Mutating a minibinder against a bacterial cupin barrel protein

The target was a bacterial Cupin 2 conserved barrel domain protein, possibly a single domain of a longer chain.

Target sequence: MSSGLTYRSKWGLDWQQIDVHGAAMEKAVLFEGDHGVRSAFFKMPAGLQIPHHTHTKWVQVMVLEGCMQVEQQGSETIRVEGGGVYFLDPGYPHIETALTETIVLVTQGEDRPGWM

The site combined a set of the target's strands with the loops beside them, and the binder was a three-helix miniprotein of 73 residues. All structures here were computed, and every effect on binding was a prediction drawn from them, not a measurement.

Starting binder: HELYFAEEYKDPEIYQLAKSTYNAYKKGGREQREKAKRLYYELQRAVKEASSEEDIRRVILEFSDRLDDIQTL

Folding the sequences together gives this model.
């Protein structure tokens, strides 16, 4: 085992029911709180919509399976399939809809990514 | 053991925040339920201790951030 390495496999994930702004789905925490950053997997049934909401922190969402529709005023509505990524700045209301059964990786923190 | 929604909140933003926290408690799995319960009691206490509109605004900002932490996506 190497020093300074942290690992989680999909076989050891603890999937729990979670309510996200009234949308019921499943969440499996990967890492929480380390360096002001947290990440989790979420499973959304087909057709599930998270209604208009905002985040207080930046959010990066990678779609692992399925297709997520994202609606934000002032932007084109996008559809992100498996392998795709989207990023949400804090304070911008949006709607997310799982067009099919969708699994995502969500990473969140307080720092705004400016490295691009 | 069971959390009950108090419905005594006069500020509409506090009311919605308390209701959203309560809903996370009612609908959440084990971890979310415990976090939401603790947050709800802390919110209730913070509202009772607030003595000004500035205090209420601070409570709203703090507890919205903390609720977002337990409702992430």
């Amino acid at each position: 085992m190497s020093s300074g390495l942290t690992y989680r496999s999909k076989w050891g994930l603890d999937w729990q029911q979670i309510d996200v702004h009234g949308a019921a789905m499943e969440k499996a925490v990967l890492f929480e709180g380390d360096h002001g950053v947290r990440s989790a997997f979420f499973k959304m049934p087909a057709g599930l919509q998270i209604p208009h909401h905002t985040h207080t922190k930046w959010v990066q969402v990678m779609v692992l399976e399925g297709c997520m529709q994202v609606e934000q005023q002032g932007s084109e509505t996008i559809r992100v399939e498996g392998g795709g990524v989207y990023f949400l700045d804090p304070g911008y209301p949006h709607i997310e809809t799982a067009l099919t059964e969708t699994i995502v990786l969500v990473t969140q923190g307080e720092d705004r990514p400016g490295w691009m | 053991h069971e959390l009950y929604f108090a419905e005594e909140y006069k500020d509409p933003e506090i009311y919605q925040l308390a209701k959203s926290t309560y809903n996370a408690y009612k609908k959440g799995g084990r971890e979310q339920r415990e976090k939401a319960k603790r947050l709800y009691y802390e919110l209730q206490r913070a509202v009772k201790e607030a003595s000004s509109e500035e205090d209420i605004r601070r409570v709203i900002l703090e507890f919205s951030d903390r609720l977002d932490d337990i409702q992430t996506l």

At the start, the region joining the binder's first two helices lay along the target strand from Gln16 to Val20, where binder Gly29 and target Gln17 shared a backbone hydrogen bond. Aspartates on the binder's third helix met a polar patch formed by target Arg38, His55, Thr56, Lys57 and Gln108. The binder's last residue, Leu73, rested against target Met25, Phe42, Ile50 and Val106. This design served as the first lead.

Round 1. Ile70Gln with Gln71Phe made predicted binding weaker. Binder Ile70, at the end of helix 3, had only grazed target Ile18, and Gln71, in the tail beyond it, had lightly touched target Asp19, Val20 and His21. The variant could not be placed on the target with confidence, so its new contacts were unknown. The light original contacts did not explain the loss, and the starting design remained the lead.

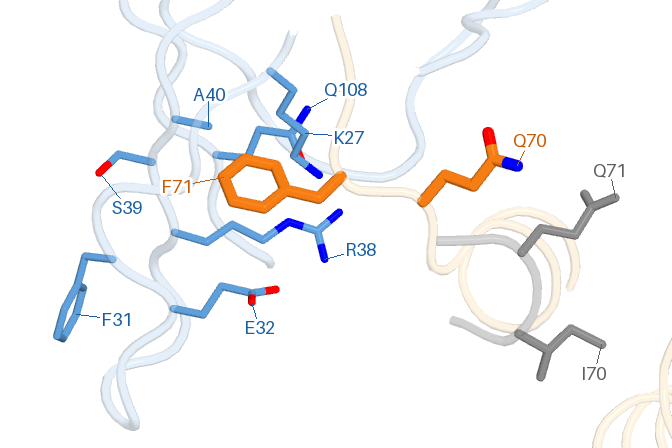
Ile70Gln and Gln71Phe are shown near target Lys27, Phe31, Arg38 and Gln108 with the old binder laid onto the new pose, old side chains in gray, new ones in orange and target residues in blue. Each close-up shows one of several predicted models, with close polar atoms joined by dashes; the discussion ignores those that don't recur across predictions.

Round 2. For the Asp68Glu variant, the computed affinity declined. Asp68, on binder helix 3, had lain against target His55 and hydrogen-bonded to target Gln108 and to both the side chain and backbone of Thr56. With glutamate, no reliable pose emerged. Because the mutation kept the charge and added just one methylene, this polar network probably depended on the reach of the carboxylate. Asp68 was retained.

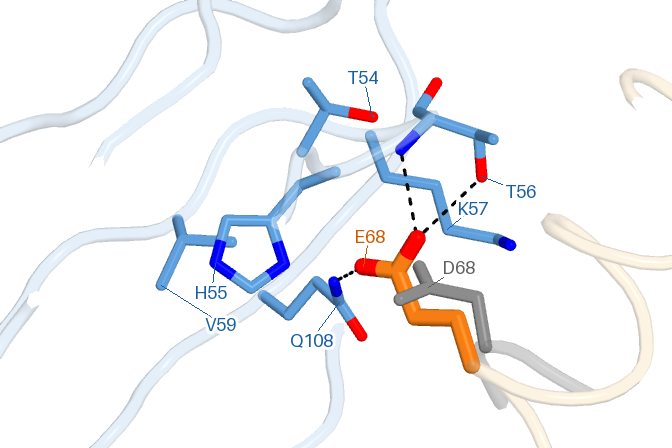
Asp68Glu is shown with target His55, Thr56, Lys57 and Gln108.

Round 3. When Arg30Glu and Asp68Pro were made, binding was expected to be poorer. Arg30, at the start of binder helix 2, had formed a salt bridge with target Asp14 and a backbone hydrogen bond to target Gln16, while Asp68 had held the network around target Thr56. The model gave no dependable placement for the variant. Glutamate would have faced a like charge, and proline would have removed the carboxylate and strained the helix. Either could have accounted for the result, and both were dropped.

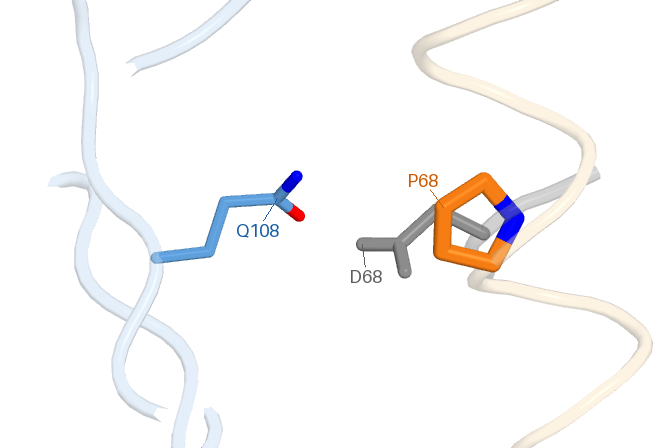
Asp68Pro is shown near target Gln108, with the old binder laid onto the new pose.

Round 4. The variant carrying Gln32Leu and Asp65Thr lost predicted affinity. Gln32, on binder helix 2, had leaned on target Ile18 and hydrogen-bonded to the backbone of target Asp19. Asp65, on helix 3, had made a hydrogen bond to target Thr56 and a salt bridge to target Lys57. The new pose was uncertain. Leucine lacked the amide and threonine lacked the charge, so either may have cost a useful polar contact. Neither was kept.

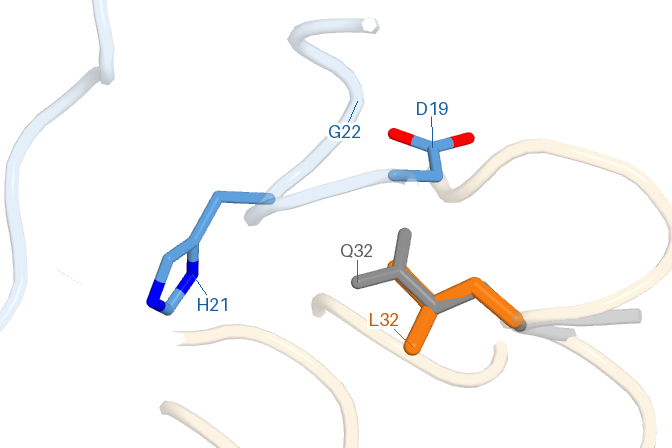
Gln32Leu is shown near target Asp19, His21 and Gly22, with the old binder laid onto the new pose.

Round 5. The next mutation was Ala24Asn. Relative to the current lead, modelled affinity was lowered. Ala24, on binder helix 1, had only brushed target Asp19, yet the variant found no convincing pose. A larger, polar residue with less helix propensity may have fitted badly here, although the contacts did not establish a cause. Alanine stayed.

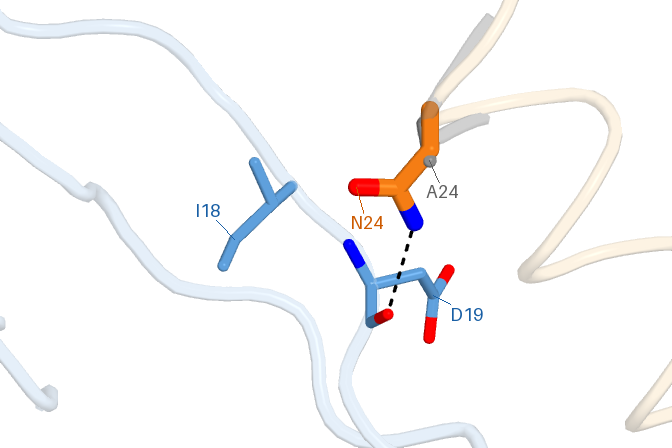
Ala24Asn is shown near target Ile18 and Asp19, with the old binder laid onto the new pose.

Round 6. Glu31Asp made predicted binding stronger. Glu31, early in binder helix 2, had hydrogen-bonded to target Gln16 through its backbone while its charge sat close to target Glu32. Asp31 kept the backbone bond, added a side-chain hydrogen bond to Gln16 and packed against it. It still had an acidic neighbour, now target Asp14, so the gain probably came from the shorter side chain's fit to Gln16 more than from relief of repulsion. This variant became the current lead.

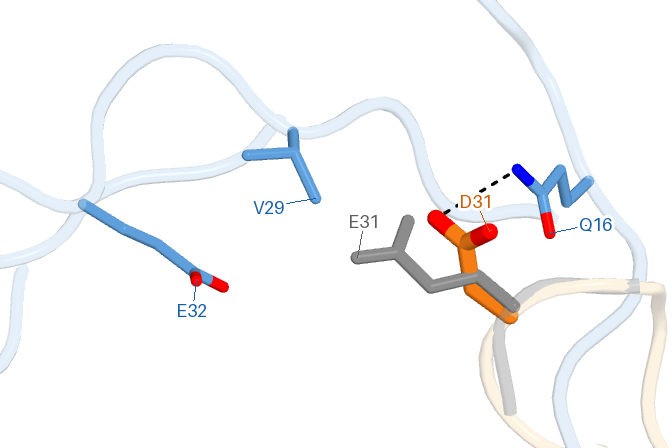
Glu31Asp is shown with target Gln16, Val29 and Glu32.

Round 7. For the variant with Lys35Ile and Leu73Ala, the computed affinity held about steady. Lys35, on binder helix 2, had formed a salt bridge with target Glu32 in the starting design but only grazed it in the current lead, and Ile35 made no lasting contact. Leu73 had nestled against target Phe42, Ile50 and Val106, whereas alanine just reached Val106. Elsewhere, binder Ser20 gained a hydrogen bond and packing with target His21, and binder Asp65 settled against target Thr56, which may have offset the lost hydrophobic contact. The lead was unchanged.

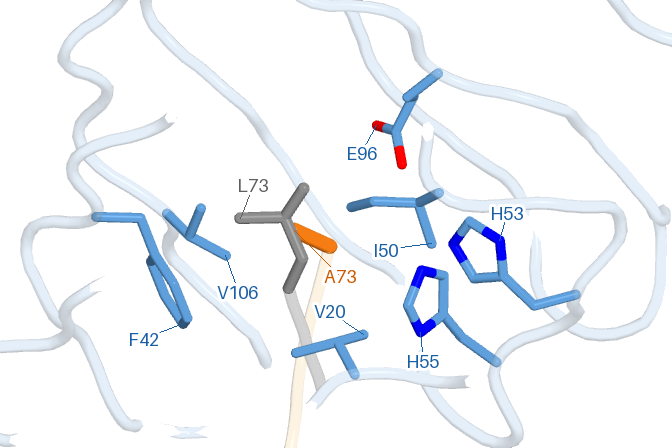
Leu73Ala is shown with target Phe42, Ile50, His53, His55 and Val106.

Round 8. When Gln32Arg was made, binding was expected to be far poorer. Binder Gln32 had packed against target Ile18 and Asp19 and hydrogen-bonded to the Asp19 backbone. The arginine variant had no trustworthy pose. A long, charged side chain probably could not be accommodated so close to the strand. Together with round 4, this suggested a need for both the size and the amide of glutamine, which was retained.

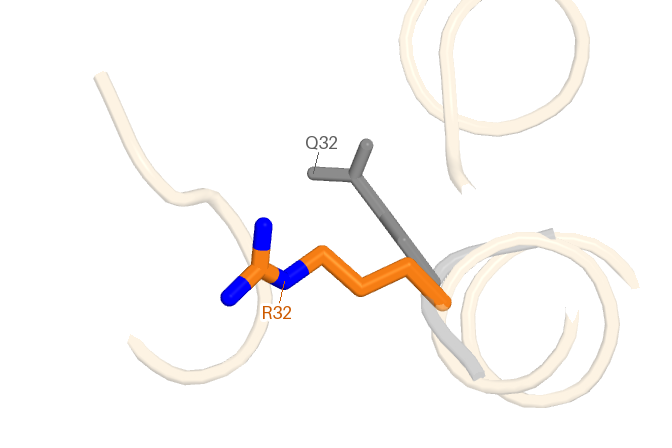
Gln32Arg is shown with the old binder laid onto the new pose and no target residue near enough to draw.

Round 9. The variant carrying Asn23Arg and Lys35Ile gained predicted affinity. Asn23, on binder helix 1, had made no stable contact, but Arg23 formed a salt bridge with target Asp19 and lay against both it and target Gly22. Binder Lys27 stopped packing against Asp19, and Ile35 gave up the faint contact of Lys35 with target Glu32. The new charge pair was a plausible source of the gain, although neither mutation was tested alone. Both entered the current lead.

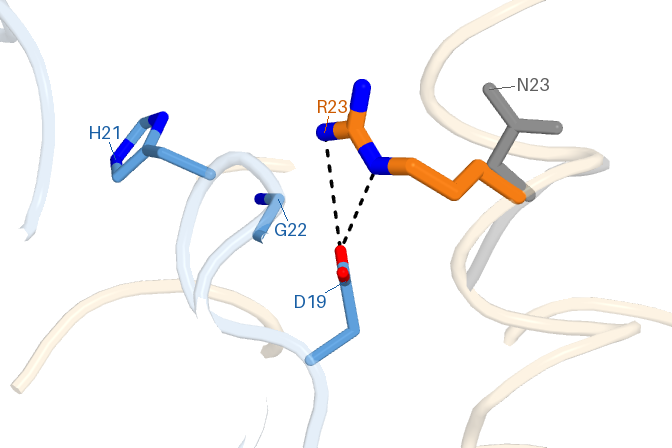
Asn23Arg is shown with target Asp19, His21 and Gly22.

Round 10. The next mutations were Lys27Arg and Val47Ala. Relative to the current lead, modelled affinity was raised. Binder Lys27, late in helix 1, had only skimmed target Asp19, whereas Arg27 formed a salt bridge with it and hydrogen-bonded to the backbone of target Gly22. Position 47, on helix 2, had no regular target contact in either form. In the binder's tail, Thr72 came to rest on target Phe42, and the Leu73 backbone gained hydrogen bonds to target His53 and His55. The ability of a guanidinium group to serve several acceptors may have helped, but an indirect effect of Ala47 could not be excluded. Both mutations were carried forward.

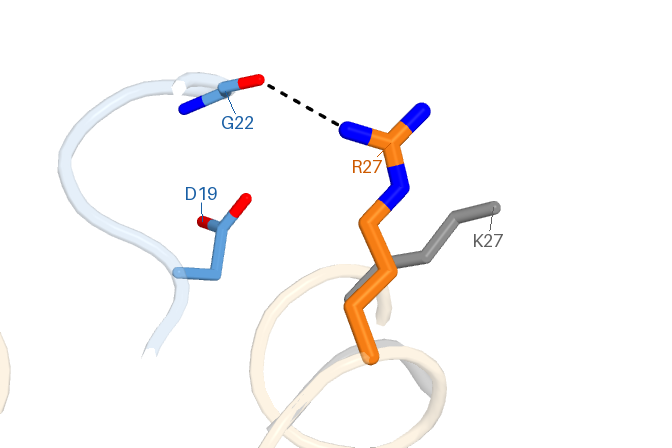
Lys27Arg is shown with target Asp19 and Gly22.

Round 11. Glu34Arg with Gln71His made predicted binding weaker. Position 34, on binder helix 2, held no steady contact before or after. In the current lead, binder Gln71 had hydrogen-bonded to target Asp19 and His21 and packed against Val20 and His21. Histidine kept all of this except the bond to Asp19, and binder Thr72 came away from target Phe42. The rigid ring may have suited the tail less well, though the pairing left the cause open. Neither mutation was adopted.

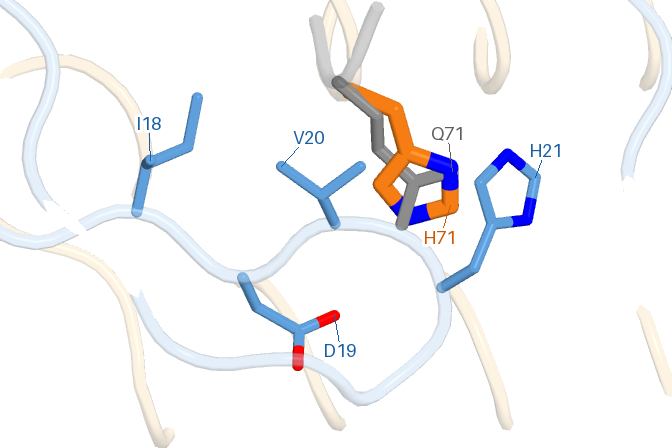
Gln71His is shown with target Ile18, Asp19, Val20 and His21.

Round 12. For the variant with Leu43Phe and Gln71His, the computed affinity declined sharply. Leu43, on binder helix 2, had made no consistent target contact, while Gln71 had engaged target Asp19, Val20 and His21. The variant could not be positioned reliably. Since His71 had allowed a defined pose in round 11, the bulkier Phe43 may have added harm by disturbing the binder's own packing. The lead stood.

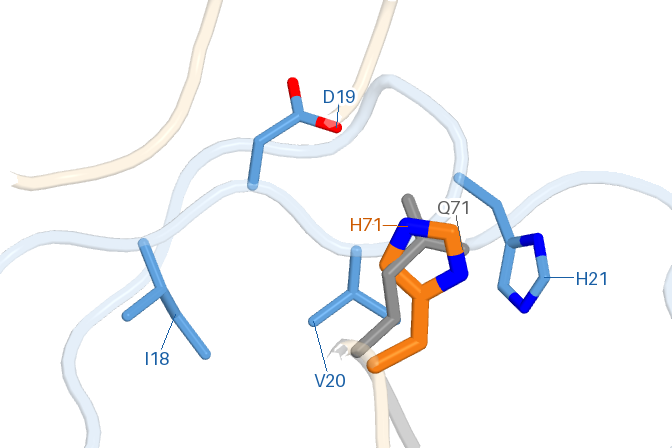
Gln71His is shown beside the target stretch from Ile18 to His21.

Round 13. When Thr72Arg was made, binding was expected to be poorer. Thr72, in the binder's tail, had rested on target Phe42. Arg72 lay instead against target Lys57 and Gln108, with its positive charge close to those of target Arg38 and Lys57. The tail gained backbone hydrogen bonds to target His21 and Gln108, but binder Leu73 lost its bonds to target His53 and His55, and binder Asp68 lost one to His55. Repulsion and a displaced tail probably outweighed the gains, and threonine stayed.

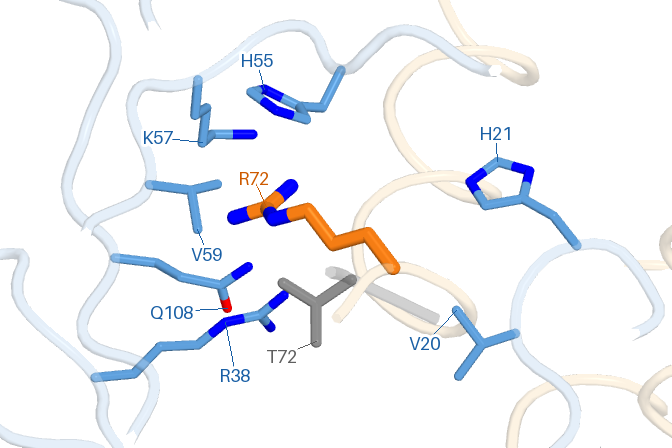
Thr72Arg is shown with target Arg38, His55, Lys57 and Gln108.

Round 14. The variant carrying Leu61Tyr and Gln71His lost predicted affinity. Leu61, on binder helix 3, had made no lasting contact, whereas tyrosine reached target Thr56. His71 still packed against target Val20 and His21, but traded glutamine's hydrogen bonds for one to the Asp19 backbone. Binder Ser20 gained a hydrogen bond to target His21 and binder Asp69 packed against target Arg38, while binder Arg23 lost its hold on target Asp19 and Gly22. The added contacts apparently did not repay the losses. His71 had now appeared in three poorer variants, though never alone, and the lead was kept.

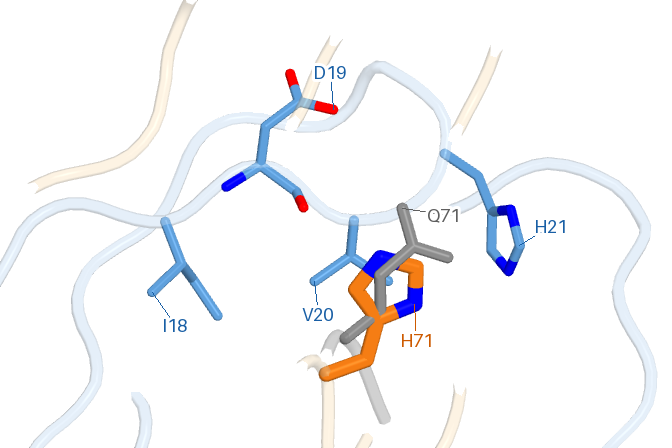
Gln71His is shown alongside target Ile18, Asp19, Val20 and His21.

Round 15. The next mutations were Glu34Arg and Tyr41Glu. Relative to the current lead, modelled affinity was neither clearly raised nor lowered. Both positions lay on binder helix 2, and neither engaged the target steadily before or after, which fitted the neutral result. The tolerance of Arg34 here also pointed to His71 as the likelier liability in round 11. The pair was not carried forward.

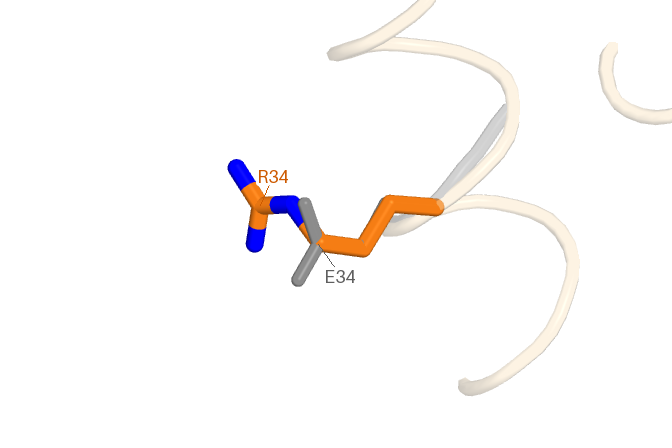
Glu34Arg is shown with no target residue near enough to draw.

Round 16. Phe63Tyr, Asp69Gly and Gln71Thr together made predicted binding stronger. Position 63, on binder helix 3, had no stable target contact with either ring. Asp69, on the same helix, had formed salt bridges with target Arg38 and Lys57 and a backbone hydrogen bond to Arg38, whereas glycine only brushed target Lys27 and Arg38. Thr71 gave up glutamine's hydrogen bonds but stayed against target Val20 and bonded through its backbone to target Lys27. Binder Ser20 gained a hydrogen bond and packing with target His21, and binder Asp68 bonded to target Gln108. Meanwhile, binder Arg23 let go of target Asp19, and binder Arg30 lost its backbone bond to target Gln16. The contacts did not readily explain a gain that cost several salt bridges, although smaller residues may have let the tail seat better. No single mutation could be credited, and all three joined the lead.

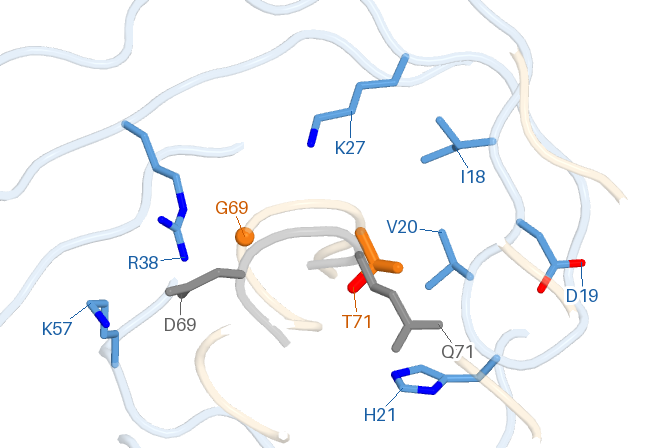
Gln71Thr and Asp69Gly are shown with target Val20, His21, Lys27, Arg38 and Lys57.

Round 17. For the variant with Asp65Glu and Ile70Asp, the computed affinity declined sharply. On binder helix 3, Asp65 had bonded to target Thr56 and paired with target Lys57, while Ile70 had lightly touched target Lys27. No credible pose remained. The longer acid may have overshot its partners, or a charge at position 70 may have disrupted hydrophobic packing at the helix end, in keeping with the polar replacement in round 1. Both were discarded.

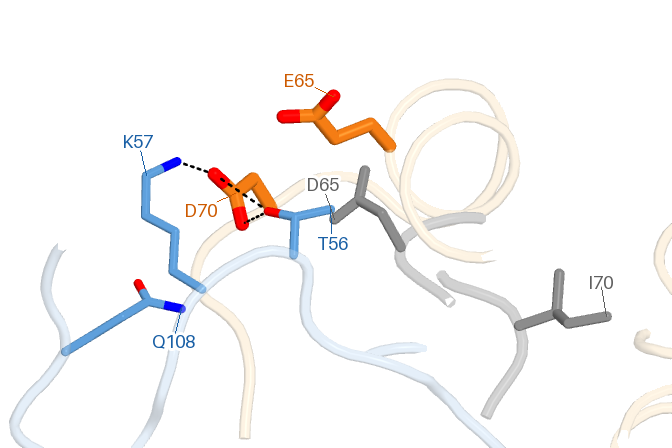
Ile70Asp and Asp65Glu are shown near target Thr56, Lys57 and Gln108, with the old binder laid onto the new pose.

The best design overall came from round 16. It carried Asn23Arg, Lys27Arg, Glu31Asp, Lys35Ile, Val47Ala, Phe63Tyr, Asp69Gly and Gln71Thr, had a confidently modelled interface, and was predicted to bind far better than the starting design.

Final binder: HELYFAEEYKDPEIYQLAKSTYRAYKRGGRDQREIAKRLYYELQRAAKEASSEEDIRRVILEYSDRLDGITTL

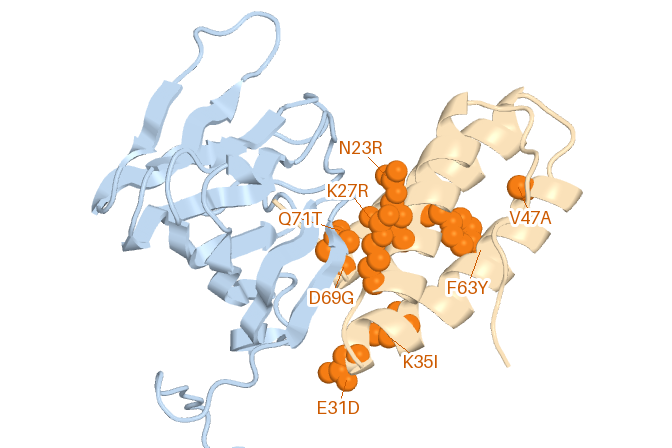
The final complex is shown with the target in pale blue, the binder in pale orange and the side chains that differ from the start as orange spheres.

Along the target segment from Gln16 to Gly22, the predictions favored closely fitted polar groups. Binder Asp31 suited target Gln16 better than glutamate did, Gly29 paired with the backbone of target Gln17, and Gln32 supplied an amide to the backbone of target Asp19. On helix 1, the favored design placed Ser20 against target His21 and arginines at positions 23 and 27 near target Gly22 and Asp19, with Arg27 holding the salt bridge.

Across the rest of the site, the predictions favored a short acid at binder position 68, facing target His55 and Gln108, and probably another at 65, facing target Thr56 and Lys57. Gly69 and Thr71 were favored as part of a combined change, with Thr71 on target Val20 and the uncharged Thr72 on target Phe42. Binder Leu73 lay against target Phe42, Ile50, Glu96 and Val106 and bonded through its backbone to target His53, His55 and His94, although alanine had been tolerated there in an earlier paired change.

The clearest things to avoid, each predicted to weaken binding on its own, were arginine at binder position 32, asparagine at 24, glutamate at 68, and arginine at 72 beside the target's basic patch. Evidence from paired mutations also argued, less firmly, against rings at position 71, polar residues at 70 and extra bulk at 43.